# Nanobody mutations at a mixed polar and nonpolar site on a ParE-like toxin

The site on this *Escherichia coli* ParE-like toxin domain-containing protein mixes charged side chains with nonpolar helical surface, beside a strand and loops. A binder must cover the nonpolar parts while accommodating the charges and exposed backbone groups. All structures and outcomes here are computed, with a model's assessment of the interface standing in for measurement.

Target: MNLTPELILPRHIPPARICARAREYLTAWAWGELRASCIQPHRRLVIRITPRWRLLSRDSGQRWHLMTHETYNTARRKK

Starting nanobody: QVQLVESGGGLVQPGRSLRLSCAASGYISSDALRAWYRQAPGKQRELVASIASFFPPRYADSVKGRFTISRDNGKNTVYLQMNSLKPEDTAVYYCNVDLNRYWGQGTQVTVSS

Structure prediction before any mutation:
Amino acid sequence: MNLTPELILPRHIPPARICARAREYLTAWAWGELRASCIQPHRRLVIRITPRWRLLSRDSGQRWHLMTHETYNTARRKK
Amino acid sequence: QVQLVESGGGLVQPGRSLRLSCAASGYISSDALRAWYRQAPGKQRELVASIASFFPPRYADSVKGRFTISRDNGKNTVYLQMNSLKPEDTAVYYCNVDLNRYWGQGTQVTVSS
């Protein structure tokens, strides 16, 4: 594994436990031990952390935005 | 504001051991993701080992069985025990906390006859 994924937190900082879990999930993904869902358009990856929390990457896993499920549903419809 | 300081690097012969330490100068949550990375000259930085709350410790294939990541009970220090060192382990080793949040300055490990 040659890259460190970057975690981008939302303006409204999530609970600390969720931020920690997000970082662990990203590390597991980077090790190849956790799969991300691939969505359209190309290079978009999604990791479900909990029913309420998502990680979205628009650049094939270089940068990951942590967001609520509600925010994710809005964000996934944009380009 | 947290500062990470690595120590324990040096020049050793192949087959020997080193123990790296990373001390934090401020508060680090018990749930913080702790990792060691390394970068050899002319190569990209690579993840070597990580220790976390929700997953078991993880290791790059090249160091499995030889390296062990651990942390103290106070959670302010993380270690990398490096056994059976090989010339290909030669690199600057970096301590990292919480991915893109905190990085140490690095400590040189050189394995050479």
């Amino acid at each position: 594994m040659n890259l460190t994924p970057e975690l981008i937190l939302p303006r409204h900082i999530p609970p600390a436990r969720i931020c920690a879990r997000a970082r662990e999930y990203l590390t597991a993904w980077a090790w190849g031990e956790l799969r991300a869902s691939c969505i359209q358009p190309h290079r978009r990856l999604v990791i479900r952390i909990t029913p309420r929390w998502r990680l979205l990457s628009r650049d094939s896993g270089q940068r990951w935005h942590l967001m609520t499920h509600e925010t994710y549903n809005t964000a996934r419809r944009k380009k | 504001q947290v500062q990470l300081v690595e120590s324990g690097g040096g020049l050793v012969q192949p087959g020997r051991s080193l123990r790296l330490s990373c001390a934090a100068s401020g508060y680090i949550s018990s749930d913080a993701l702790r990792a060691w990375y390394r970068q050899a000259p002319g190569k990209q930085r690579e993840l070597v080992a990580s220790i976390a709350s929700f997953f078991p410790p993880r290791y790059a294939d090249s160091v499995k069985g030889r390296f062990t990541i651990s942390r103290d009970n106070g959670k302010n220090t993380v270690y990398l025990q490096m056994n059976s060192l090989k010339p290909e382990d030669t690199a600057v080793y970096y301590c990292n906390v919480d991915l893109n949040r905190y990085w140490g300055q690095g400590t040189q490990v050189t394995v050479s006859s």

Numbering is sequential along each chain, not by an antibody scheme. Mutations are always in the binder, and each trial is compared with the baseline, the best design so far.

## Trial 1: D31Y and L33I

The predicted effect of D31→Y/L33→I in CDR1 is negative. In the baseline, D31 grazes target A20 and E24, while L33 rests against R23 and T27. The variant cannot be placed reliably, so contacts offer no explanation.

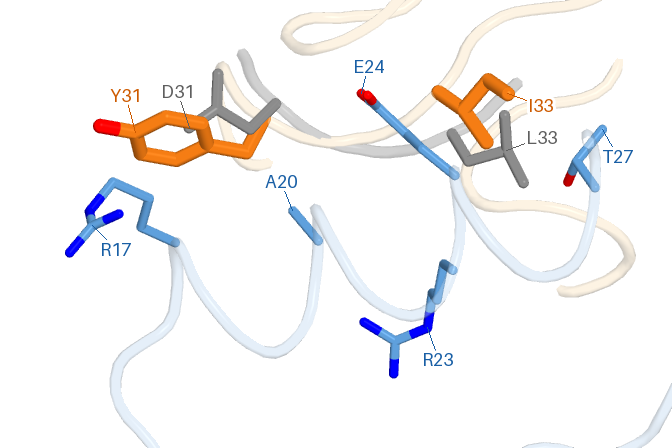
D31→Y/L33→I near target A20, R23, E24 and T27, with old side chains gray, new ones orange and target residues blue. In every panel, a dashed line is a polar contact in that particular model; the discussion ignores those that don't recur across predictions.

## Trial 2: S53G and R58H

S53→G/R58→H in CDR2 gives a poorer predicted binder. S53 makes a backbone hydrogen bond with target E24, and R58 lies against A28 and W31 while forming a salt bridge with E33. The variant's pose is uncertain, and neither mutation can be singled out.

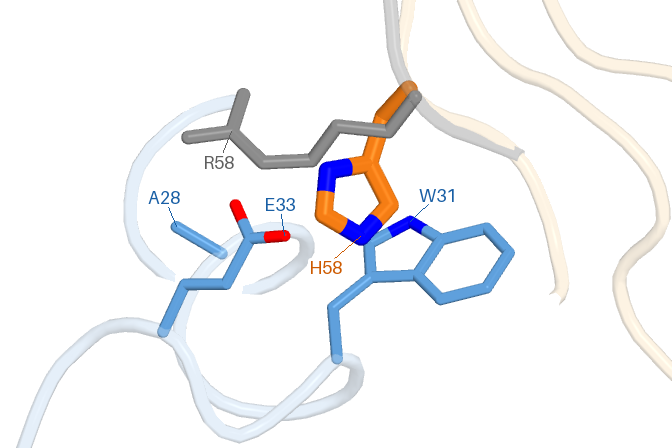
R58→H overlaid on the baseline pose, with target A28, W31 and E33.

## Trial 3: D31I and F54L

With D31→I/F54→L, predicted binding is stronger, and both mutations are carried forward. I31 settles against target A20, a nonpolar pairing that plausibly suits it better than aspartate. In CDR2, L54 preserves phenylalanine's contacts with R21 and E24, including the backbone hydrogen bond. Binder S53 gains a hydrogen bond to E24, while F55 loses its backbone bond there. The credit cannot be divided.

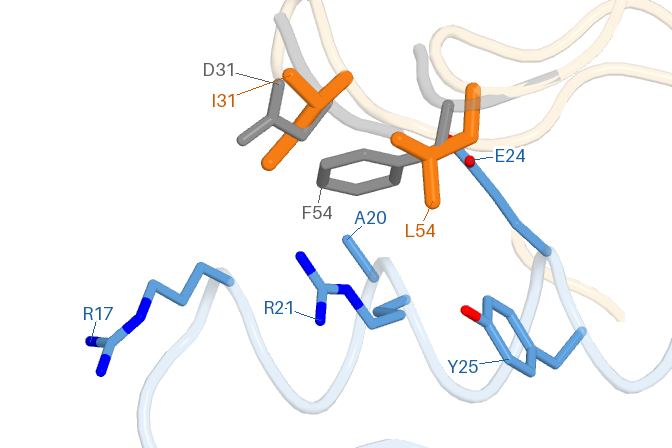
F54→L and D31→I beside target A20, R21 and E24.

## Trial 4: L99R

L99→R in CDR3 has a strongly negative predicted effect. Leucine nestles against target R23 and L26, whereas the arginine variant has no dependable pose. Replacing a hydrophobic contact with a positive charge beside R23 is a likely cause.

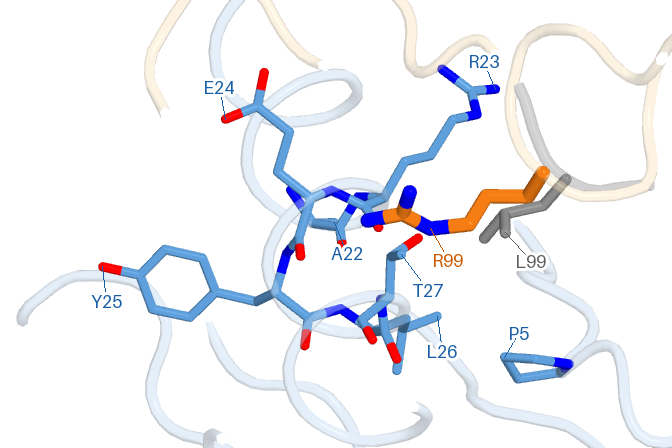
L99→R overlaid on the baseline pose, near target R23 and L26.

## Trial 5: N100Y

N100→Y in CDR3 is far inferior by the score. Asparagine touches target E6 and hydrogen-bonds to the L7 backbone in the strand. No reliable pose emerges with tyrosine, whose ring may be unable to reproduce that close polar fit.

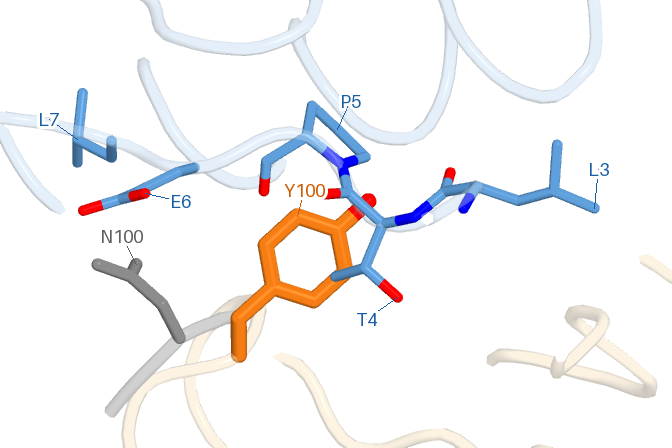
N100→Y overlaid on the baseline pose, near target E6 and L7.

## Trial 6: N100R

Predicted binding is weaker with N100→R. Arginine forms a salt bridge with target E6 and reaches T4, bonding to its backbone, while binder I31 picks up R17. The bond to L7 disappears, however, and the new interactions apparently fail to replace it.

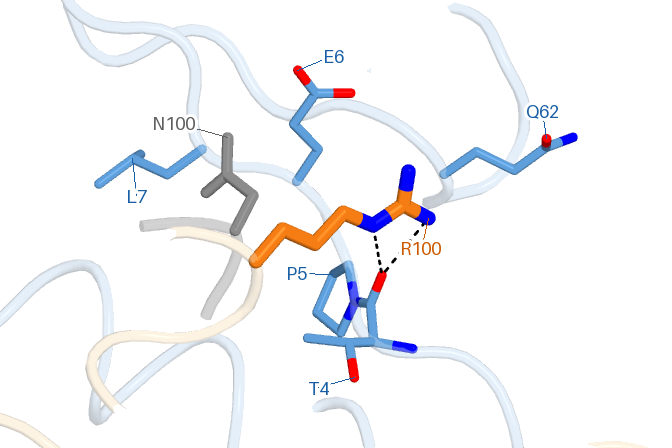
N100→R with target T4, E6 and L7.

## Trial 7: I31V and F55N

I31→V/F55→N is a poorer predicted binder. Valine only brushes target A20 and E24. In CDR2, F55 covers E24, Y25 and A28, but asparagine scarcely reaches E24. Both mutations shrink nonpolar contact, so either could contribute.

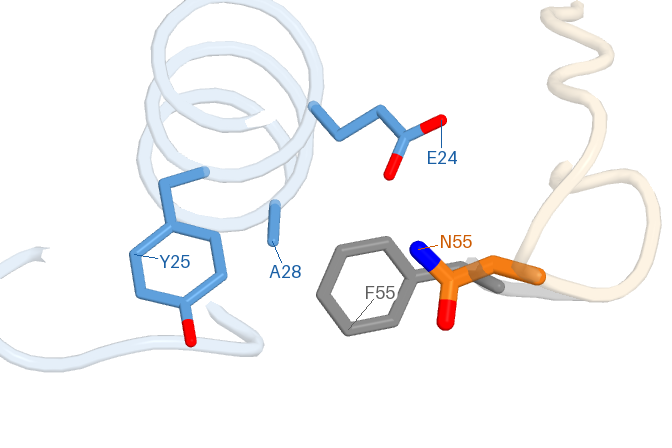
F55→N beside target E24, Y25 and A28.

## Trial 8: D98E

D98→E in CDR3 leaves predicted binding essentially unchanged and is not adopted. D98 now touches target R23 without the salt bridge seen in the starting design, and the longer glutamate restores it. Binder R101 also meets R23, and R58 loses A28. Like-charge crowding by R101 may offset the bridge.

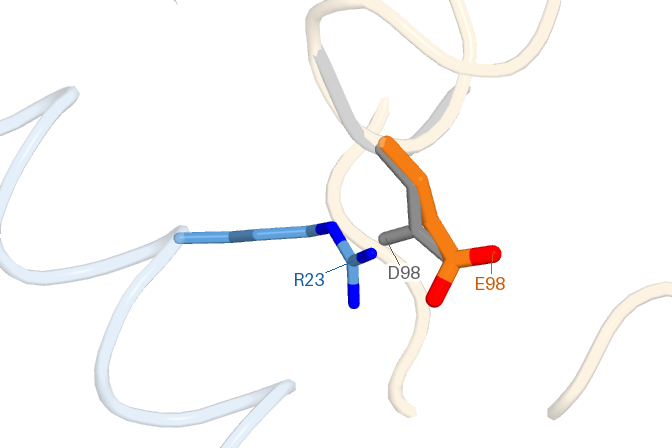
D98→E next to target R23.

## Trial 9: L54Y and R58K

The CDR2 pair L54→Y/R58→K is inferior by the score. Tyrosine retains leucine's contacts, and lysine keeps target W31 and the E33 salt bridge but loses A28. Elsewhere, binder I31 gains R17, and L33 and the F55 backbone engage E24. Against that, the S50 bond to W31, an S53 bond to E24 and the N100 contact with E6 vanish. These scattered changes identify no single cause.

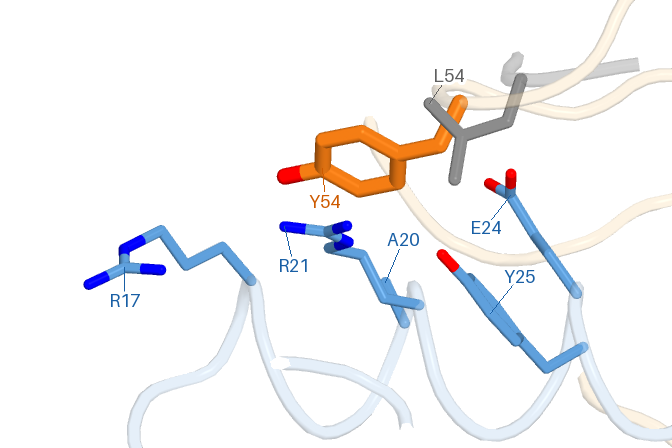
L54→Y near target R21 and E24.

## Trial 10: A52G

The predicted effect of A52→G in CDR2 is positive, and it joins the baseline. Glycine largely gives up alanine's contact with target E24, but binder F55 regains its backbone bond to that residue. Removing the methyl group may let the loop settle more favorably, even though binder L33, S50 and F55 lose contacts with T27, W31 and A28, respectively.

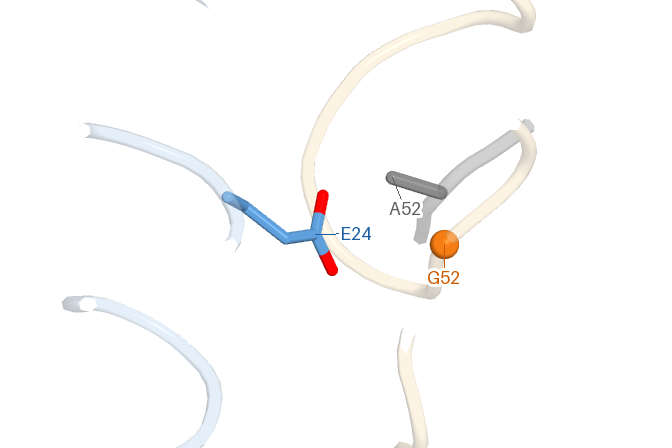
A52→G beside target E24.

## Trial 11: A32S and R58H

A32→S/R58→H yields a better predicted binder, the new baseline. CDR1 position 32 makes no consistent target contact as either residue. H58 stays against target W31 and E33 but gives up A28 and the salt bridge, and the binder L33, S50 and F55 contacts lost in trial 10 return. A compact ring may leave its neighbors more room, although S32 could act indirectly. The contrast with trial 2 may reflect S53→G or the different background.

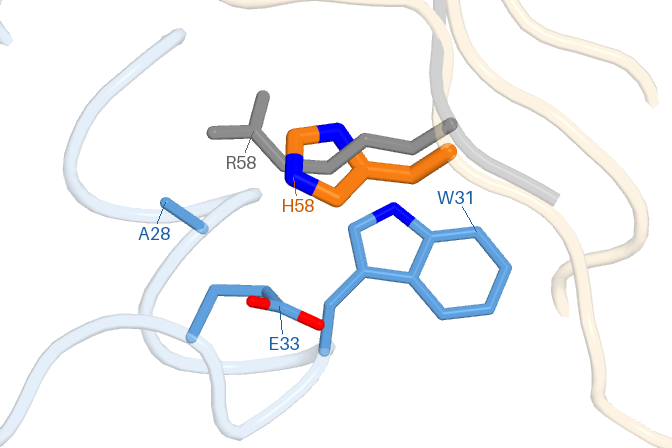
R58→H with target A28, W31 and E33.

## Trial 12: D98S

Predicted binding is much weaker with D98→S. Serine keeps a backbone hydrogen bond with target R23 but loses aspartate's packing and charge. Binder N100 also leaves E6 and L7 for the P5 backbone. Since glutamate is tolerated, an acid here probably complements R23 and helps position CDR3.

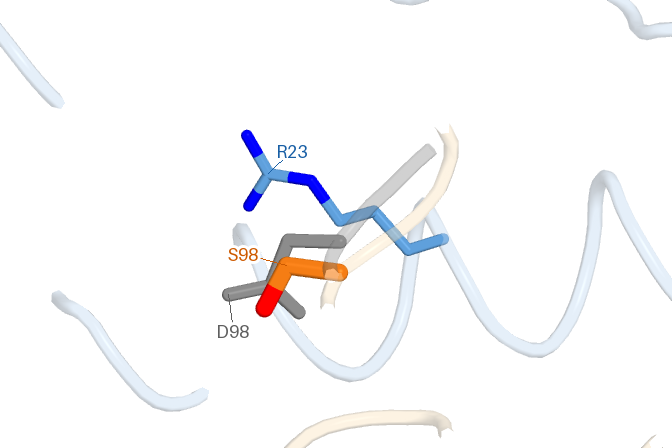
D98→S next to target R23.

## Trial 13: F55N and H58L

F55→N/H58→L is far inferior by the score. N55 hydrogen-bonds to target E24 but abandons Y25 and A28, while L58 trades E33 for T27 and A28, retaining W31. Binder L33 loses T27, and the bonds from S50 to W31 and N100 to L7 break. As in trial 7, losing the phenyl ring is a plausible but unisolated cause.

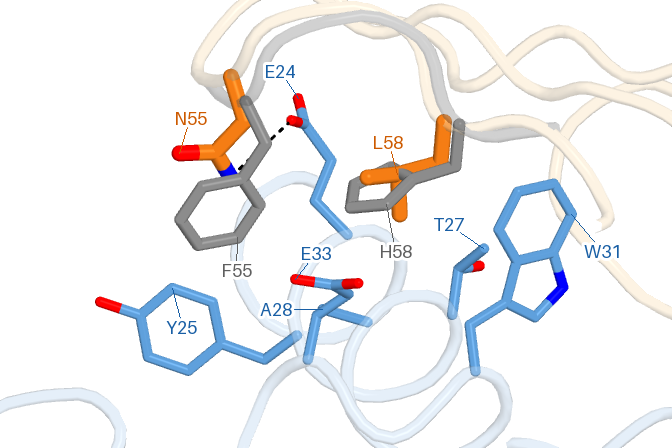
H58→L and F55→N along target E24, Y25, A28 and W31.

## Trial 14: L54G and H58R

L54→G/H58→R has a negative predicted effect. Arginine recovers target A28 and the E33 salt bridge, but glycine loses R21 and hardly meets E24. Binder S53 and F55 each shed a hydrogen bond to E24, and F55 leaves A28. A side chain at 54 may brace the loop, though the reversion could also matter.

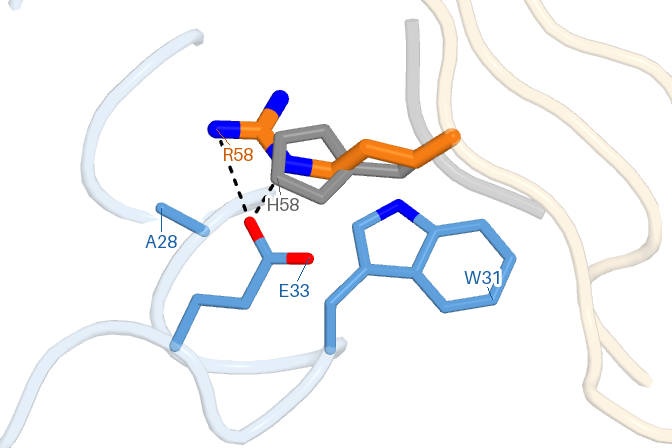
H58→R with target A28, W31 and E33.

## Trial 15: S50Y and N100Y

S50→Y/N100→Y makes a much poorer predicted binder. In CDR2, Y50 exchanges serine's hydrogen bond to target W31 for contact with T27 and W31. Y100 touches T4 instead of E6 and L7. Binder L33 shifts from R23 to E24, and framework Y37 loses T4. Given trial 5, Y100 could suffice to explain the decline.

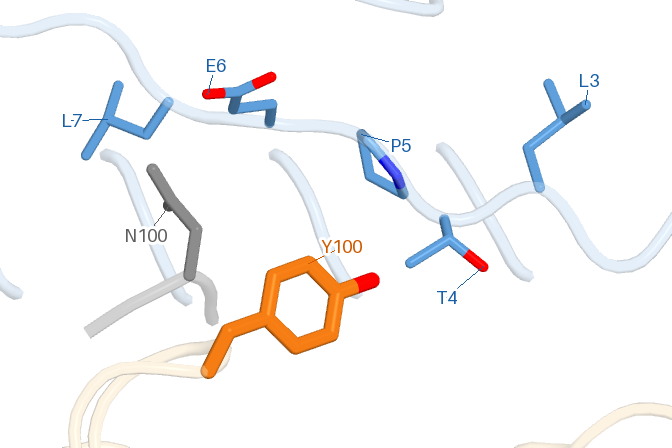
N100→Y near target T4, E6 and L7.

## Trial 16: F55E

The predicted effect of F55→E is strongly negative. The backbone bond to target E24 survives and binder I31 gains A16, but the ring's coverage of E24, Y25 and A28 is gone. This lone mutation suggests that the patch needs a hydrophobic partner, and a carboxylate may also repel E24.

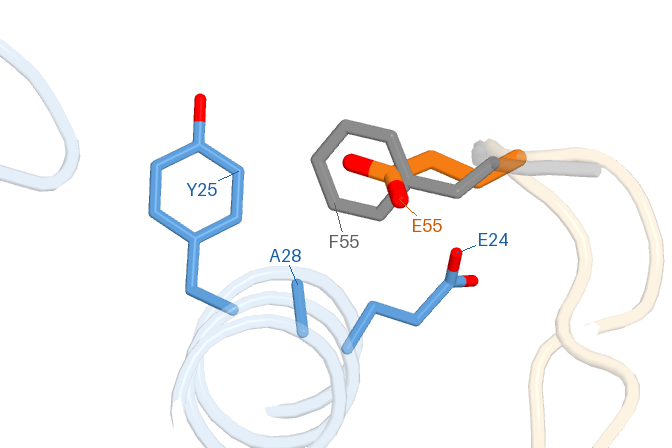
F55→E beside target E24, Y25 and A28.

## Trial 17: G52K and L54Q

With G52→K/L54→Q, predicted binding is far weaker. G52 sits at the edge of contact with target E24, and L54 lies against R21 and E24. The variant has no trustworthy pose, so crowding by lysine and loss of leucine's nonpolar surface remain conjectures.

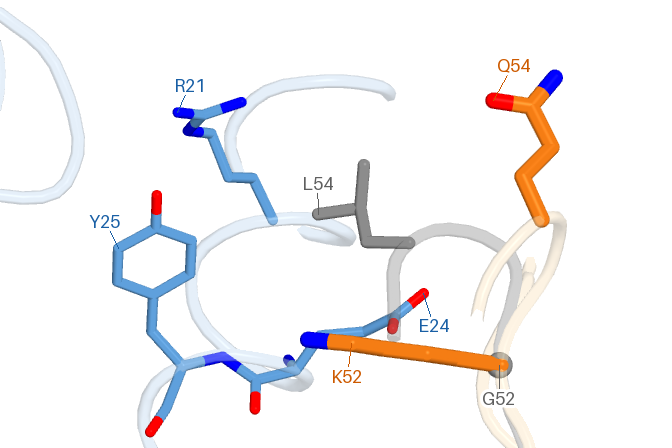
L54→Q and G52→K overlaid on the baseline pose, near target R21 and E24.

## Trial 18: Y59V

Y59→V in CDR2 is superior by the score and is retained. Both residues merely skim target W31, so the contacts do not explain the gain.

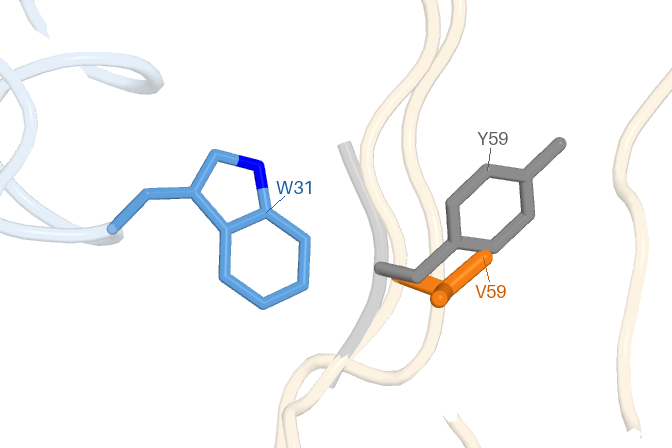
Y59→V near target W31.

## Trial 19: L33I

L33→I is about level with the baseline by the score and is not kept. Isoleucine maintains the contact with target T27 and swaps R23 for E24. This tolerance points toward D31→Y as the problem in trial 1, although the backgrounds differ.

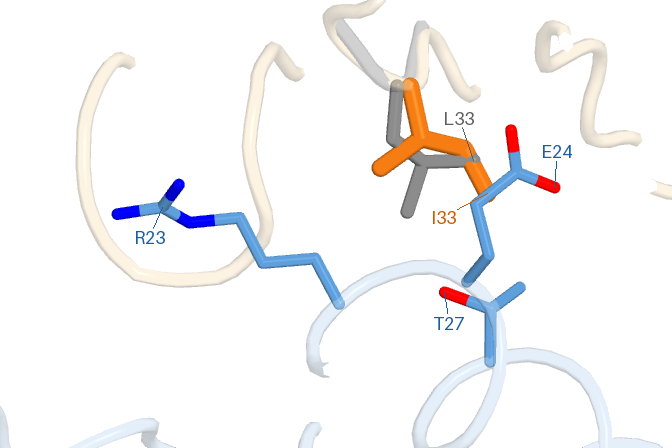
L33→I with target R23, E24 and T27.

## The final design

The best design, from trial 18, carries D31→I/A32→S/A52→G/F54→L/R58→H/Y59→V. Its modelled interface is confident, and its predicted binding is far stronger than that of the starting nanobody.

Final sequence: QVQLVESGGGLVQPGRSLRLSCAASGYISSISLRAWYRQAPGKQRELVASIGSLFPPHVADSVKGRFTISRDNGKNTVYLQMNSLKPEDTAVYYCNVDLNRYWGQGTQVTVSS

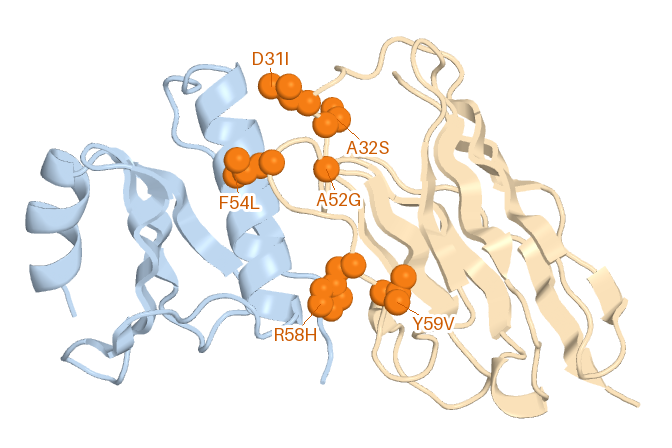
The final complex, with the target pale blue, the binder pale orange and side chains that differ from the start as orange spheres.

## What the target wants from a binder

Along the target helix, the predictions favor nonpolar side chains: binder I31 against A20, leucine or isoleucine at 33 against T27, L54 against R21 and E24, F55 over Y25 and A28, and L99 against R23 and L26. Target W31 is surrounded by binder L47, S50, H58 and A60, while framework Y37 and W103 meet T4.

The favored polar contacts are specific. CDR2 hydrogen-bonds to target E24, with glycine preferred to alanine at binder position 52. An acid at 98 faces R23, and N100 bonds to the L7 backbone.

The predictions argue against polar replacements for F55, arginine at 99, serine at 98, and tyrosine or arginine at 100. Glycine at 54 and lysine at 52 are suspect, though each appears only in a pair. No variant that adds a salt bridge improves predicted binding, so preserving nonpolar coverage and backbone hydrogen bonds appears to matter more.